# Shaping a minibinder against a Trichoderma Ecp2 domain protein

The target is an Ecp2 effector protein domain-containing protein from Trichoderma.

Target sequence: MQLSVLLPFTFAFLASAAKGADPVPDPFALVFSHENYKGSQTLVDNQCTPLDSLYIGSIFIPTIKDHTIKCFFYNDEDCIHDSVVISYAISETSIPTKISDQIMAAECLYF

Starting binder sequence: MKEIMYVAYNVDGQEFIVKFEKIGNKYILFLVDKNGEERYLADAPTNDIDLAKLVGKIYVEQVKKAQ

The two are predicted to dock like this:
């Protein structure tokens, strides 16, 4: 009985690429110091990010197919849930000063 | 009207090619591998190419980090 067979199969396509869906990137937004996405920018990602209220003029939020990025602005530096002042799911060209003056931190999440 | 451009990013010595496809008032971004295969990254809803390029850089940095 011969059981030693089959060695040339090691370079066959051993796996069709099984992952059908691309990985979903981490959510983020860019907070600009001035209106209309102008001035200095701060990257806000899925971690609580401290912000300076004087540098919160606009927010640019990319869109990801089949996902919604929502960014929360907090009046607490630790992003405590009950401290949400405002949230954005769509880019905003002008954040009112009466809102931005309250902000101490932000984070972006998928919803 | 559809316009296409390619941008090369260097992240930690590795080159990444991103295709920017402008349709209407947005850019659609794809990562292009060495075989020319395209992987969707994101939409940048802006007419500002510099802003779209910044979005592309951030996503490419995420791709590099995940390797």
């Amino acid at each position: 009985m011969q059981l030693s067979v089959l060695l040339p199969f090691t370079f066959a396509f051993l796996a069709s690429a099984a992952k059908g869906a691309d990985p979903v990137p981490d959510p983020f937004a860019l907070v600009f110091s001035h209106e209309n996405y102008k001035g200095s920018q701060t990257l806000v990602d899925n971690q609580c990010t401290p912000l300076d209220s004087l540098y919160i003029g606009s927010i640019f939020i990319p869109t990801i197919k089949d996902h919604t990025i929502k960014c929360f602005f907090y009046n607490d530096e630790d992003c405590i849930h009950d401290s949400v002042v405002i949230s954005y799911a769509i880019s905003e060209t002008s954040i009112p000063t009466k809102i931005s003056d309250q902000i101490m931190a932000a984070e972006c999440l998928y919803f | 009207m559809k316009e296409i451009m390619y941008v090369a990013y260097n992240v930690d010595g590795q080159e990444f090619i991103v295709k920017f496809e402008k349709i209407g008032n947005k850019y659609i971004l794809f990562l292009v591998d060495k075989n020319g295969e395209e992987r969707y990254l994101a939409d940048a809803p802006t007419n500002d190419i510099d802003l779209a390029k910044l979005v592309g850089k951030i996503y490419v940095e995420q791709v590099k980090k995940a390797q």

Every structure and binding outcome here is a computer prediction, and none comes from an experiment.

## Strand 4 and the surface around target F60

What does R39->Y, on strand 4 of the binder, do to the starting design?

Computed binding goes down. The arginine rests against target D22 and P23, whereas the tyrosine finds no lasting partner. A flexible, positively charged side chain probably suits this acidic loop better than a neutral ring does. The starting design remains the parent sequence, on which the next mutation is made.

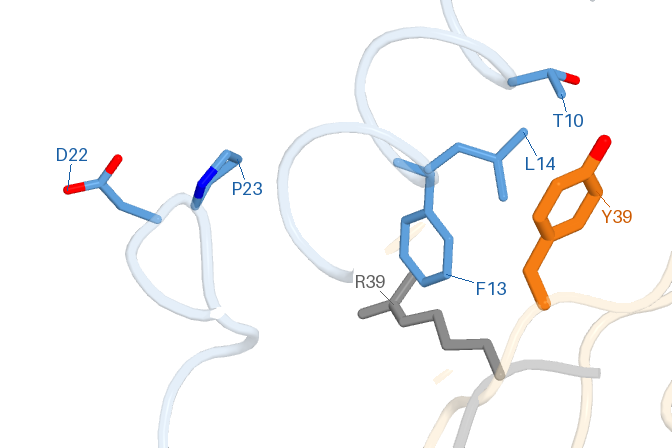
Binder R39->Y is shown with the old side chain in gray, the new one in orange and target residues, including D22 and P23, in blue. Throughout, dashed lines are the polar contacts of just the one model drawn; some don't hold up in repeat predictions, and the text doesn't count them.

How does the binder fare with A44->L, further along the same strand?

It is predicted to bind more tightly. Alanine only grazes target F60, while leucine settles against both F60 and P62, plausibly filling a hydrophobic gap. Nearby, binder V55 exchanges target P62 for F28, and binder Y59 loses target I64. L44 joins the parent sequence.

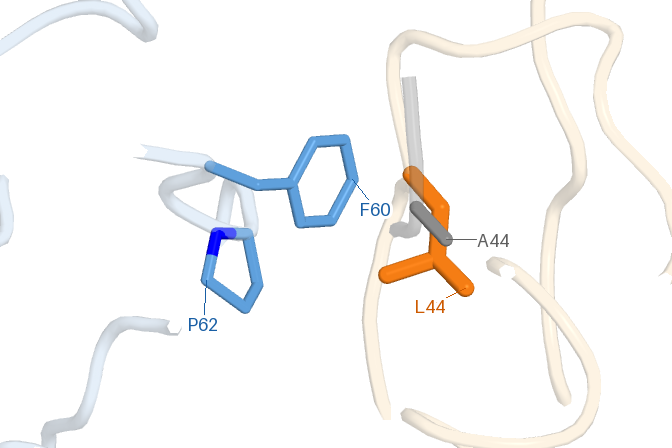
Binder A44->L is shown with target F60 and P62.

What happens when L44->F on strand 4 is paired with I58->W on helix 1?

Computed binding falls sharply. Binder L44 lies against target F60 and P62, and binder I58 against target F28, L30 and L43, but the double mutant cannot be placed reliably on the target. The larger rings may crowd these surfaces, though either mutation could be responsible. Neither is kept.

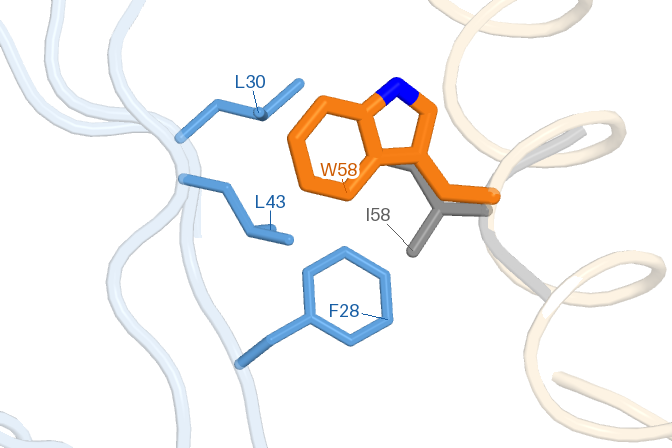
Binder I58->W is laid onto the parent's pose beside target F28, L30 and L43.

With leucine now at binder position 44, what is the effect of R39->Y?

The design is a poorer predicted binder than the parent sequence. The arginine's contacts with target D22 and P23 again disappear, with no steady replacement. L44 apparently does not alter what this loop favors, and R39 stays.

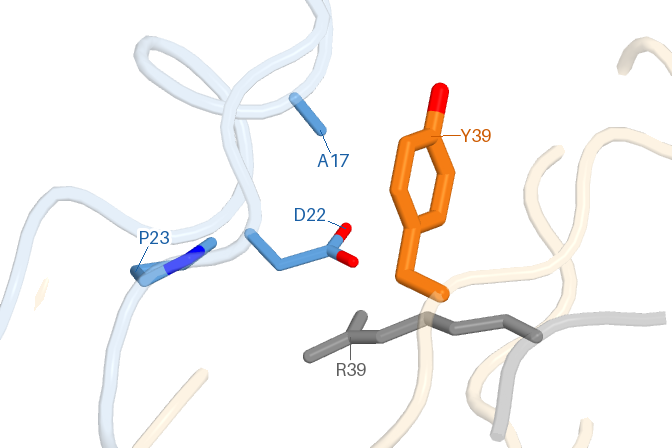
Binder R39->Y appears with target A17, D22 and P23.

What comes of combining D43->L on strand 4 with L51->K on helix 1?

The pair is predicted to be very harmful and is dropped. In the parent, binder D43 touches target T63 and shares a backbone-to-backbone hydrogen bond with it, while binder L51 nestles among target F32, Y37 and F60. The variant has no dependable modelled arrangement. Burying a lysine's charge among those rings is a likely cost, but its effect cannot be separated from that of D43->L.

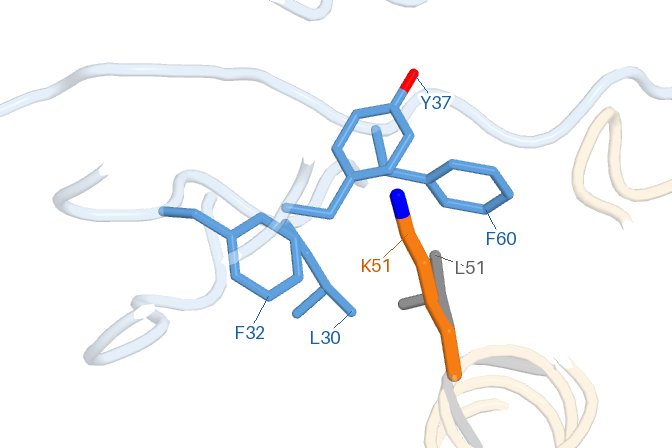
Binder L51->K is superimposed on the parent's pose with target L30, F32, Y37 and F60.

How does T46->I, in the binder loop after strand 4, affect the design?

The design is predicted to bind much more weakly. Threonine sits against target F60, and with isoleucine the binder's placement becomes uncertain. Both side chains branch near the backbone, so the lost hydroxyl or the added bulk may disturb the loop. The parent sequence keeps T46.

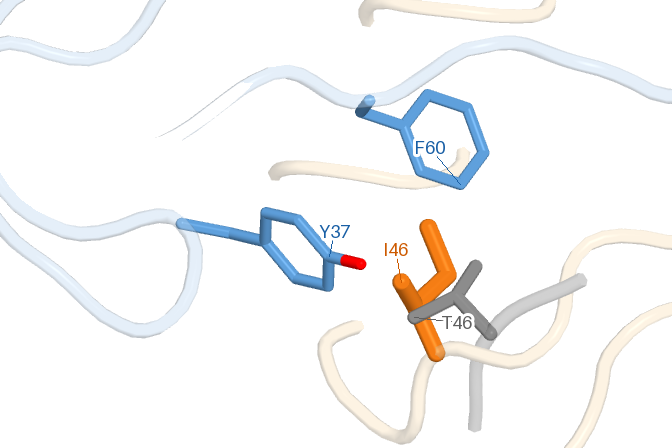
Binder T46->I is drawn with target Y37 and F60.

## Helix 1 and strand 2

What follows from V55->I on the binder's helix?

Computed binding is about level. Valine contacts target F28 and F60, and isoleucine adds L30, but the binder also moves. Its L41 gains a backbone hydrogen bond with target K65, and its A42 and Y59 meet target I64. Meanwhile, binder R39 leaves target D22 and P23, and binder Y40 loses its hydrogen bond to target K65. Gains and losses seem to cancel, and V55 stays.

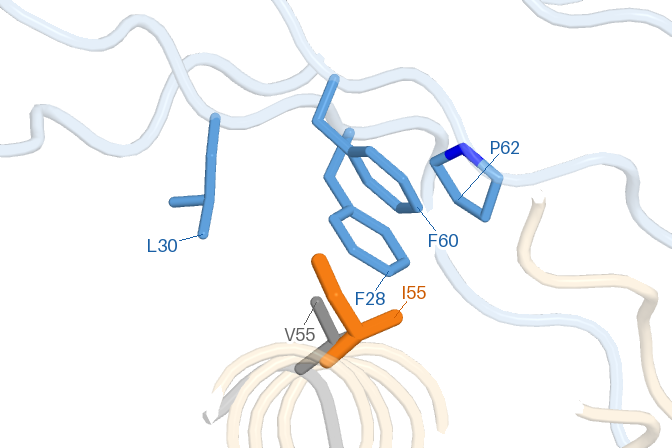
Binder V55->I is shown among target F28, L30, F60 and P62.

Where does Q14->E, on strand 2, leave the binder?

The mutation is predicted to be harmless, with no clear benefit. Neither glutamine nor glutamate holds a contact with the target, which probably explains why the added negative charge matters little. The parent sequence is unchanged.

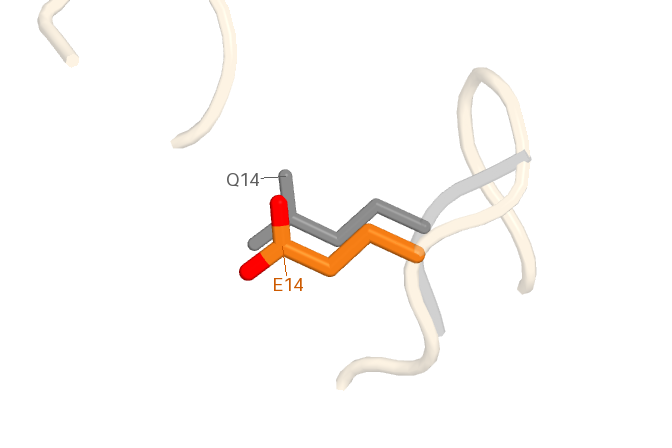
Binder Q14->E is shown with no target residue near enough to draw.

What do L54->A and K65->Y, both on the binder's helix, do together?

They give a far poorer predicted binder, and neither is retained. Binder L54 leans on target L30 and Q41, and alanine keeps neither contact. Binder position 65 has no stable partner on the target as either lysine or tyrosine. Shortening residue 54 is the visible loss, although an indirect effect of the tyrosine cannot be excluded.

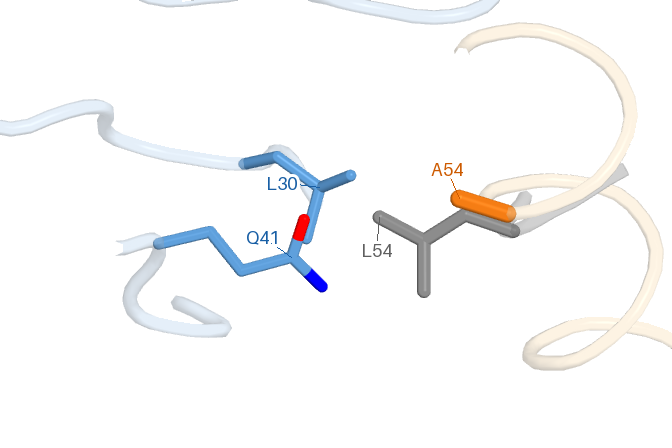
Binder L54->A is drawn beside target L30 and Q41.

How does the binder respond to L54->N alone?

Computed binding goes up. Leucine's packing against target L30 and Q41 gives way to a hydrogen bond from asparagine to Q41. An amide can both donate and accept hydrogen bonds, so it may be a better match for the glutamine. Alanine offered neither packing nor a polar group. N54 is carried forward alongside L44.

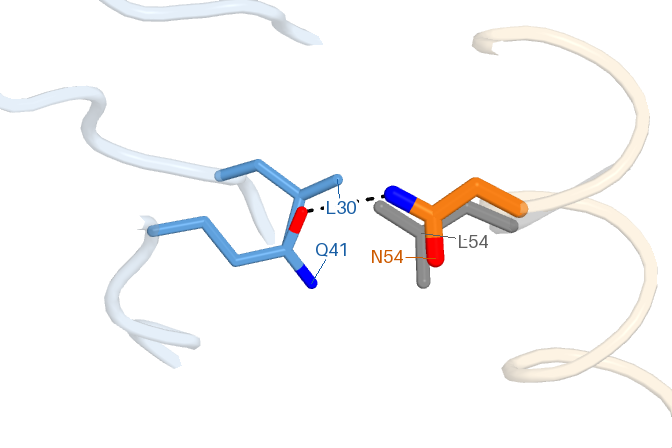
Binder L54->N is drawn beside target L30 and Q41.

## Target F60 and the loop from D22 to F28

What is the result of P45->I, just after the binder's strand 4?

This design is predicted to bind far more weakly. Proline lies against target F60, whereas isoleucine only brushes F60 and T63. Binder R39 gains a hydrogen bond to the backbone of target P23, evidently too little to compensate. Proline's ring restricts the backbone and may hold this loop in a shape that fits F60. P45 is retained.

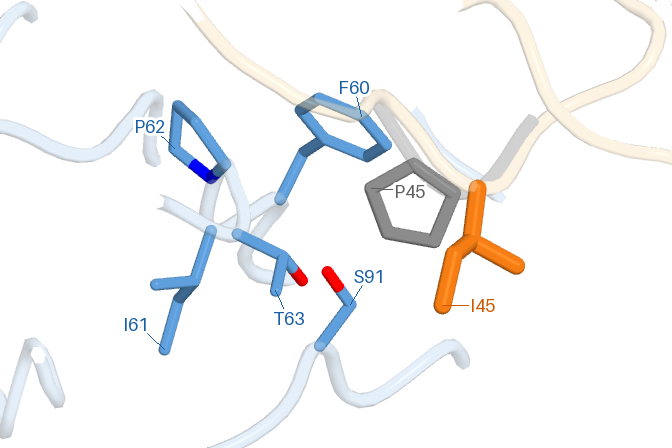
Binder P45->I appears with target F60, I61, P62, T63 and S91.

How does R39->Y play out in a binder carrying both L44 and N54?

It is predicted to be harmful here too. Tyrosine gives up the arginine's hold on target D22 and P23 and establishes none of its own. The same result in different parents suggests a local preference, and R39 remains.

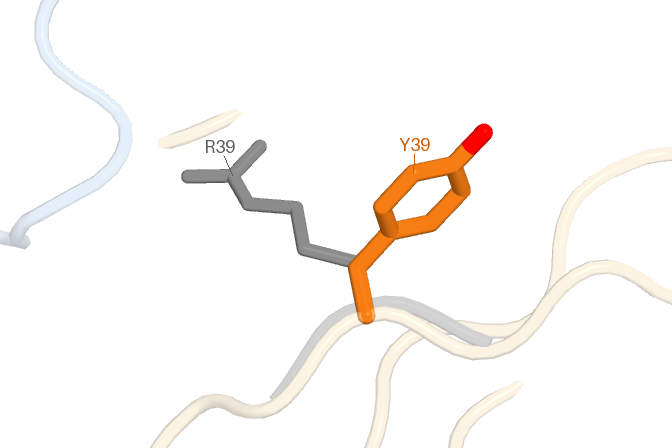
Binder R39->Y is shown with the old binder laid onto the new pose and no target residue within drawing range.

What does Q62->R, near the end of the binder's helix, bring?

Computed binding hardly moves. Both side chains form a hydrogen bond to the backbone of target D26, but arginine lies against target F28 where glutamine lies against D26. Binder R39 also loses contact with target P23. The exchange appears roughly even, so the parent sequence keeps Q62.

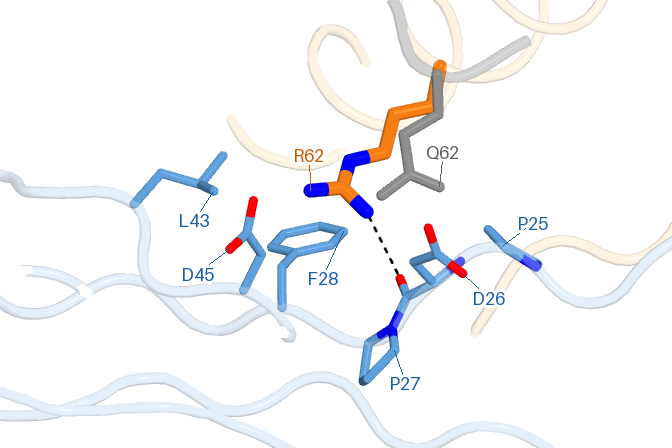
Binder Q62->R is shown with target residues including P25, D26, F28 and D45.

What happens with R39->I, which puts an aliphatic side chain on the binder's strand 4?

The design is a poorer predicted binder and is set aside. Like tyrosine, isoleucine fails to maintain the contacts with target D22 and P23. Since neither a ring nor a branched hydrocarbon substitutes, arginine's reach and charge are the likely assets.

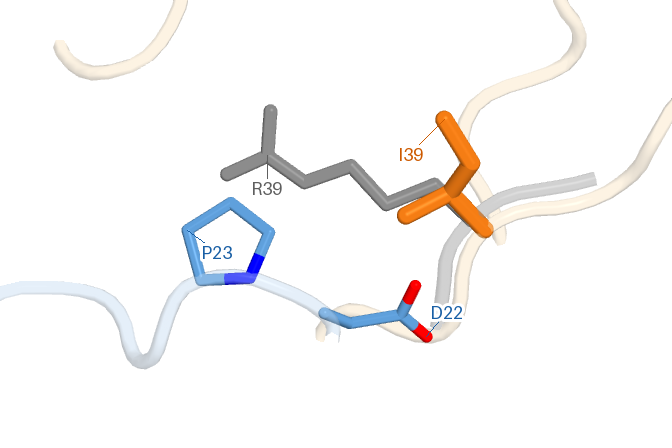
Binder R39->I appears with target D22 and P23.

How do the adjacent helix mutations Q62->K and V63->I affect the binder?

Together they are predicted to be helpful. Lysine gives up glutamine's hydrogen bond and packing with target D26 and lies against target P25 and F28, presumably through its hydrocarbon stem. Binder I63 just reaches target P25, where valine had no steady contact.

Binder R39 also trades its packing against target P23 for a hydrogen bond to that residue's backbone and a salt bridge with target D22. The benefit may come from a better fit along the whole loop, and neither mutation can be credited alone. Both enter the parent sequence.

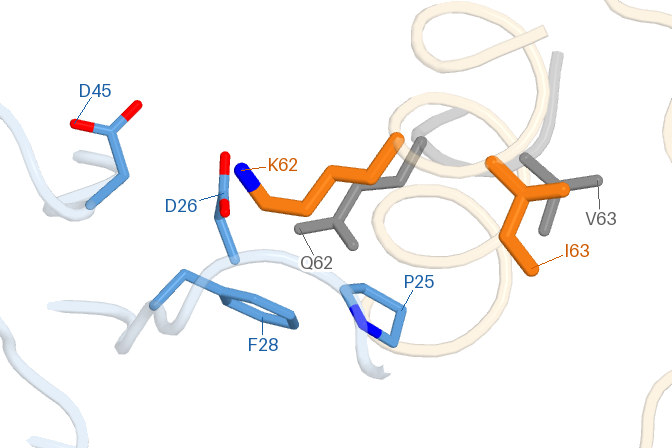
Binder Q62->K and V63->I are shown with target P25, D26, F28 and D45.

What is the effect of Y59->E, one turn earlier on the binder's helix?

Computed binding drops steeply. Tyrosine covers target P25, F28 and P62, and with glutamate no trustworthy model of the complex emerges. Proline and phenylalanine rings are good partners for an aromatic side chain, whereas a carboxylate would probably shed water there with little in return. Y59 stays.

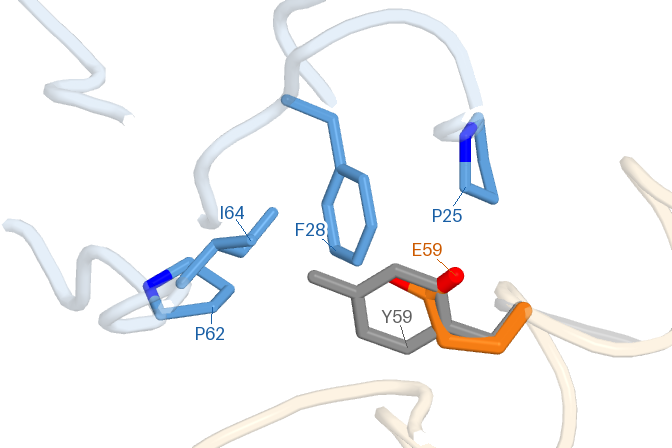
Binder Y59->E is placed on the parent's pose with target P25, F28, P62 and I64.

## The target segment from F60 to K65

How does the design fare with Y40->D on the binder's strand 4?

It is a much poorer predicted binder. In the parent, Y40 forms hydrogen bonds to the backbone of target T63 and K65 and lies along K65. Aspartate merely skims that lysine. The binder shifts, its R39 losing the hydrogen bond to target P23 and its D43 the packing against target T63, while its Y59 gains target I64. Tyrosine's length and ring seem to matter more than an opposite charge near the lysine, and Y40 is kept.

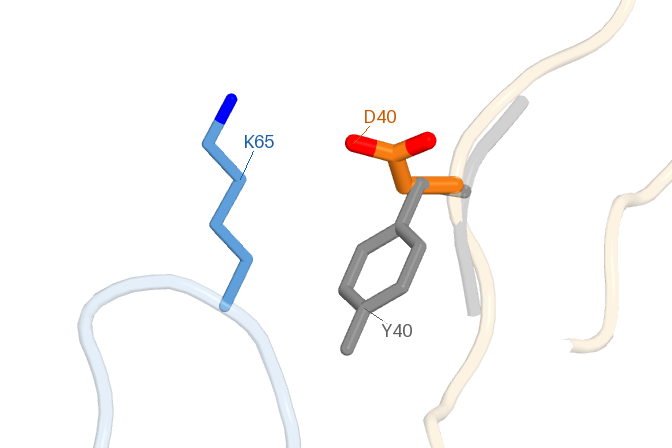
Binder Y40->D is shown by target K65, with the old binder laid onto the new pose.

What results from P45->T in the binder's loop together with L51->I on its helix?

The combination is predicted to be strongly harmful and is not carried forward. Binder P45 and L51 both meet target F60, and L51 also reaches target F32 and Y37, but the variant's position on the target is unresolved. Losing the proline may be costly, as P45->I suggests, and isoleucine's branching may fit the rings poorly. The pair does not reveal each mutation's share.

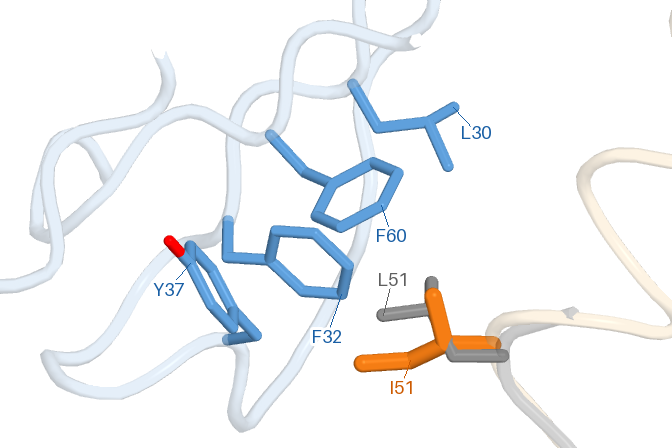
Binder L51->I is drawn with target L30, F32, Y37 and F60.

What does L41->Y do on the binder's strand 4?

Computed binding goes down a long way. Leucine makes only glancing contact with target I64, while tyrosine forms a backbone-to-backbone hydrogen bond with target K65. Binder K62 gains a salt bridge with target D45, and binder I63 meets target P23. However, binder R39 loses its packing against target D22 and its hydrogen bond to P23, and binder Y40 loses its bond to target T63. These mixed changes do not readily explain so large a fall. L41 stays.

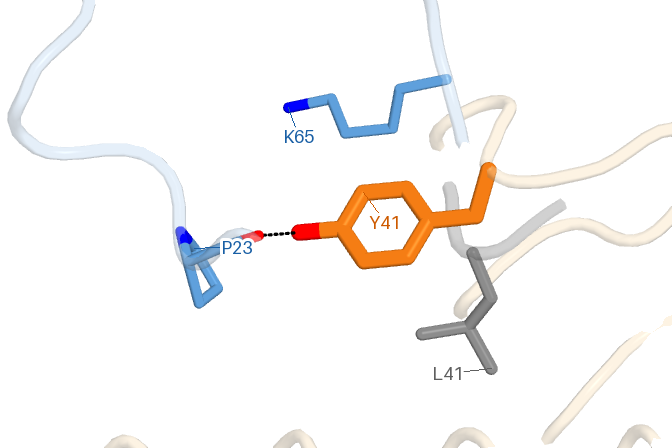
Binder L41->Y appears with target P23 and K65.

## The whole interface

The best design overall carries A44->L, L54->N, Q62->K and V63->I. It is a far better predicted binder than the starting design, and its interface is modelled with confidence.

Final binder sequence: MKEIMYVAYNVDGQEFIVKFEKIGNKYILFLVDKNGEERYLADLPTNDIDLAKNVGKIYVEKIKKAQ

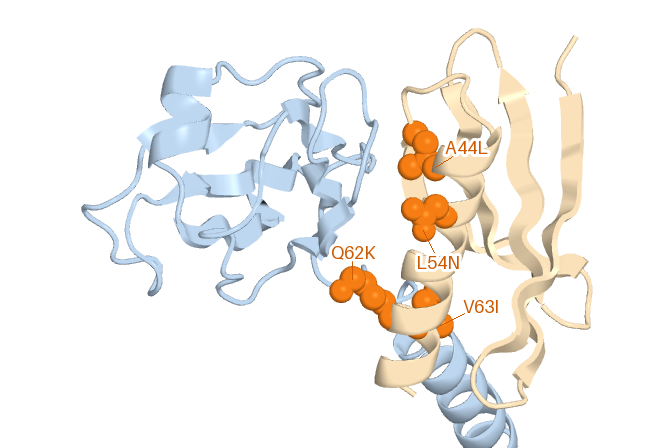
The final complex shows the target in pale blue and the binder in pale orange, with side chains that differ from the start as orange spheres.

## What this target wants from a binder

The predictions favor closely fitted nonpolar side chains over the target's hydrophobic face. Binder L44, P45, L51 and V55, together with the small polar T46, surround target F60, with leucine preferred to alanine at 44. Binder I58 covers target F28, L30 and L43, and the aromatic ring of binder Y59 spans target P25, F28 and P62.

Around that core, they favor polar groups that reach a particular partner. The binder does best with arginine at 39 for target D22 and P23, tyrosine at 40 for target T63 and K65, and asparagine at 54 for target Q41. The backbone of binder D43 pairs with that of target T63. Binder K62 and I63 are favored as a pair beside target P25, with the lysine also meeting target F28.

The predictions argue against tyrosine or isoleucine at binder position 39, acidic replacements for its Y40 or Y59, tyrosine at 41, and isoleucine at 45 or 46. Large rings at 44 and 58, leucine at 43, threonine at 45, lysine or isoleucine at 51, alanine at 54 and tyrosine at 65 are also suspect, though each appears only in a double mutant. A new contact is no guarantee of better computed binding, especially when it displaces existing ones.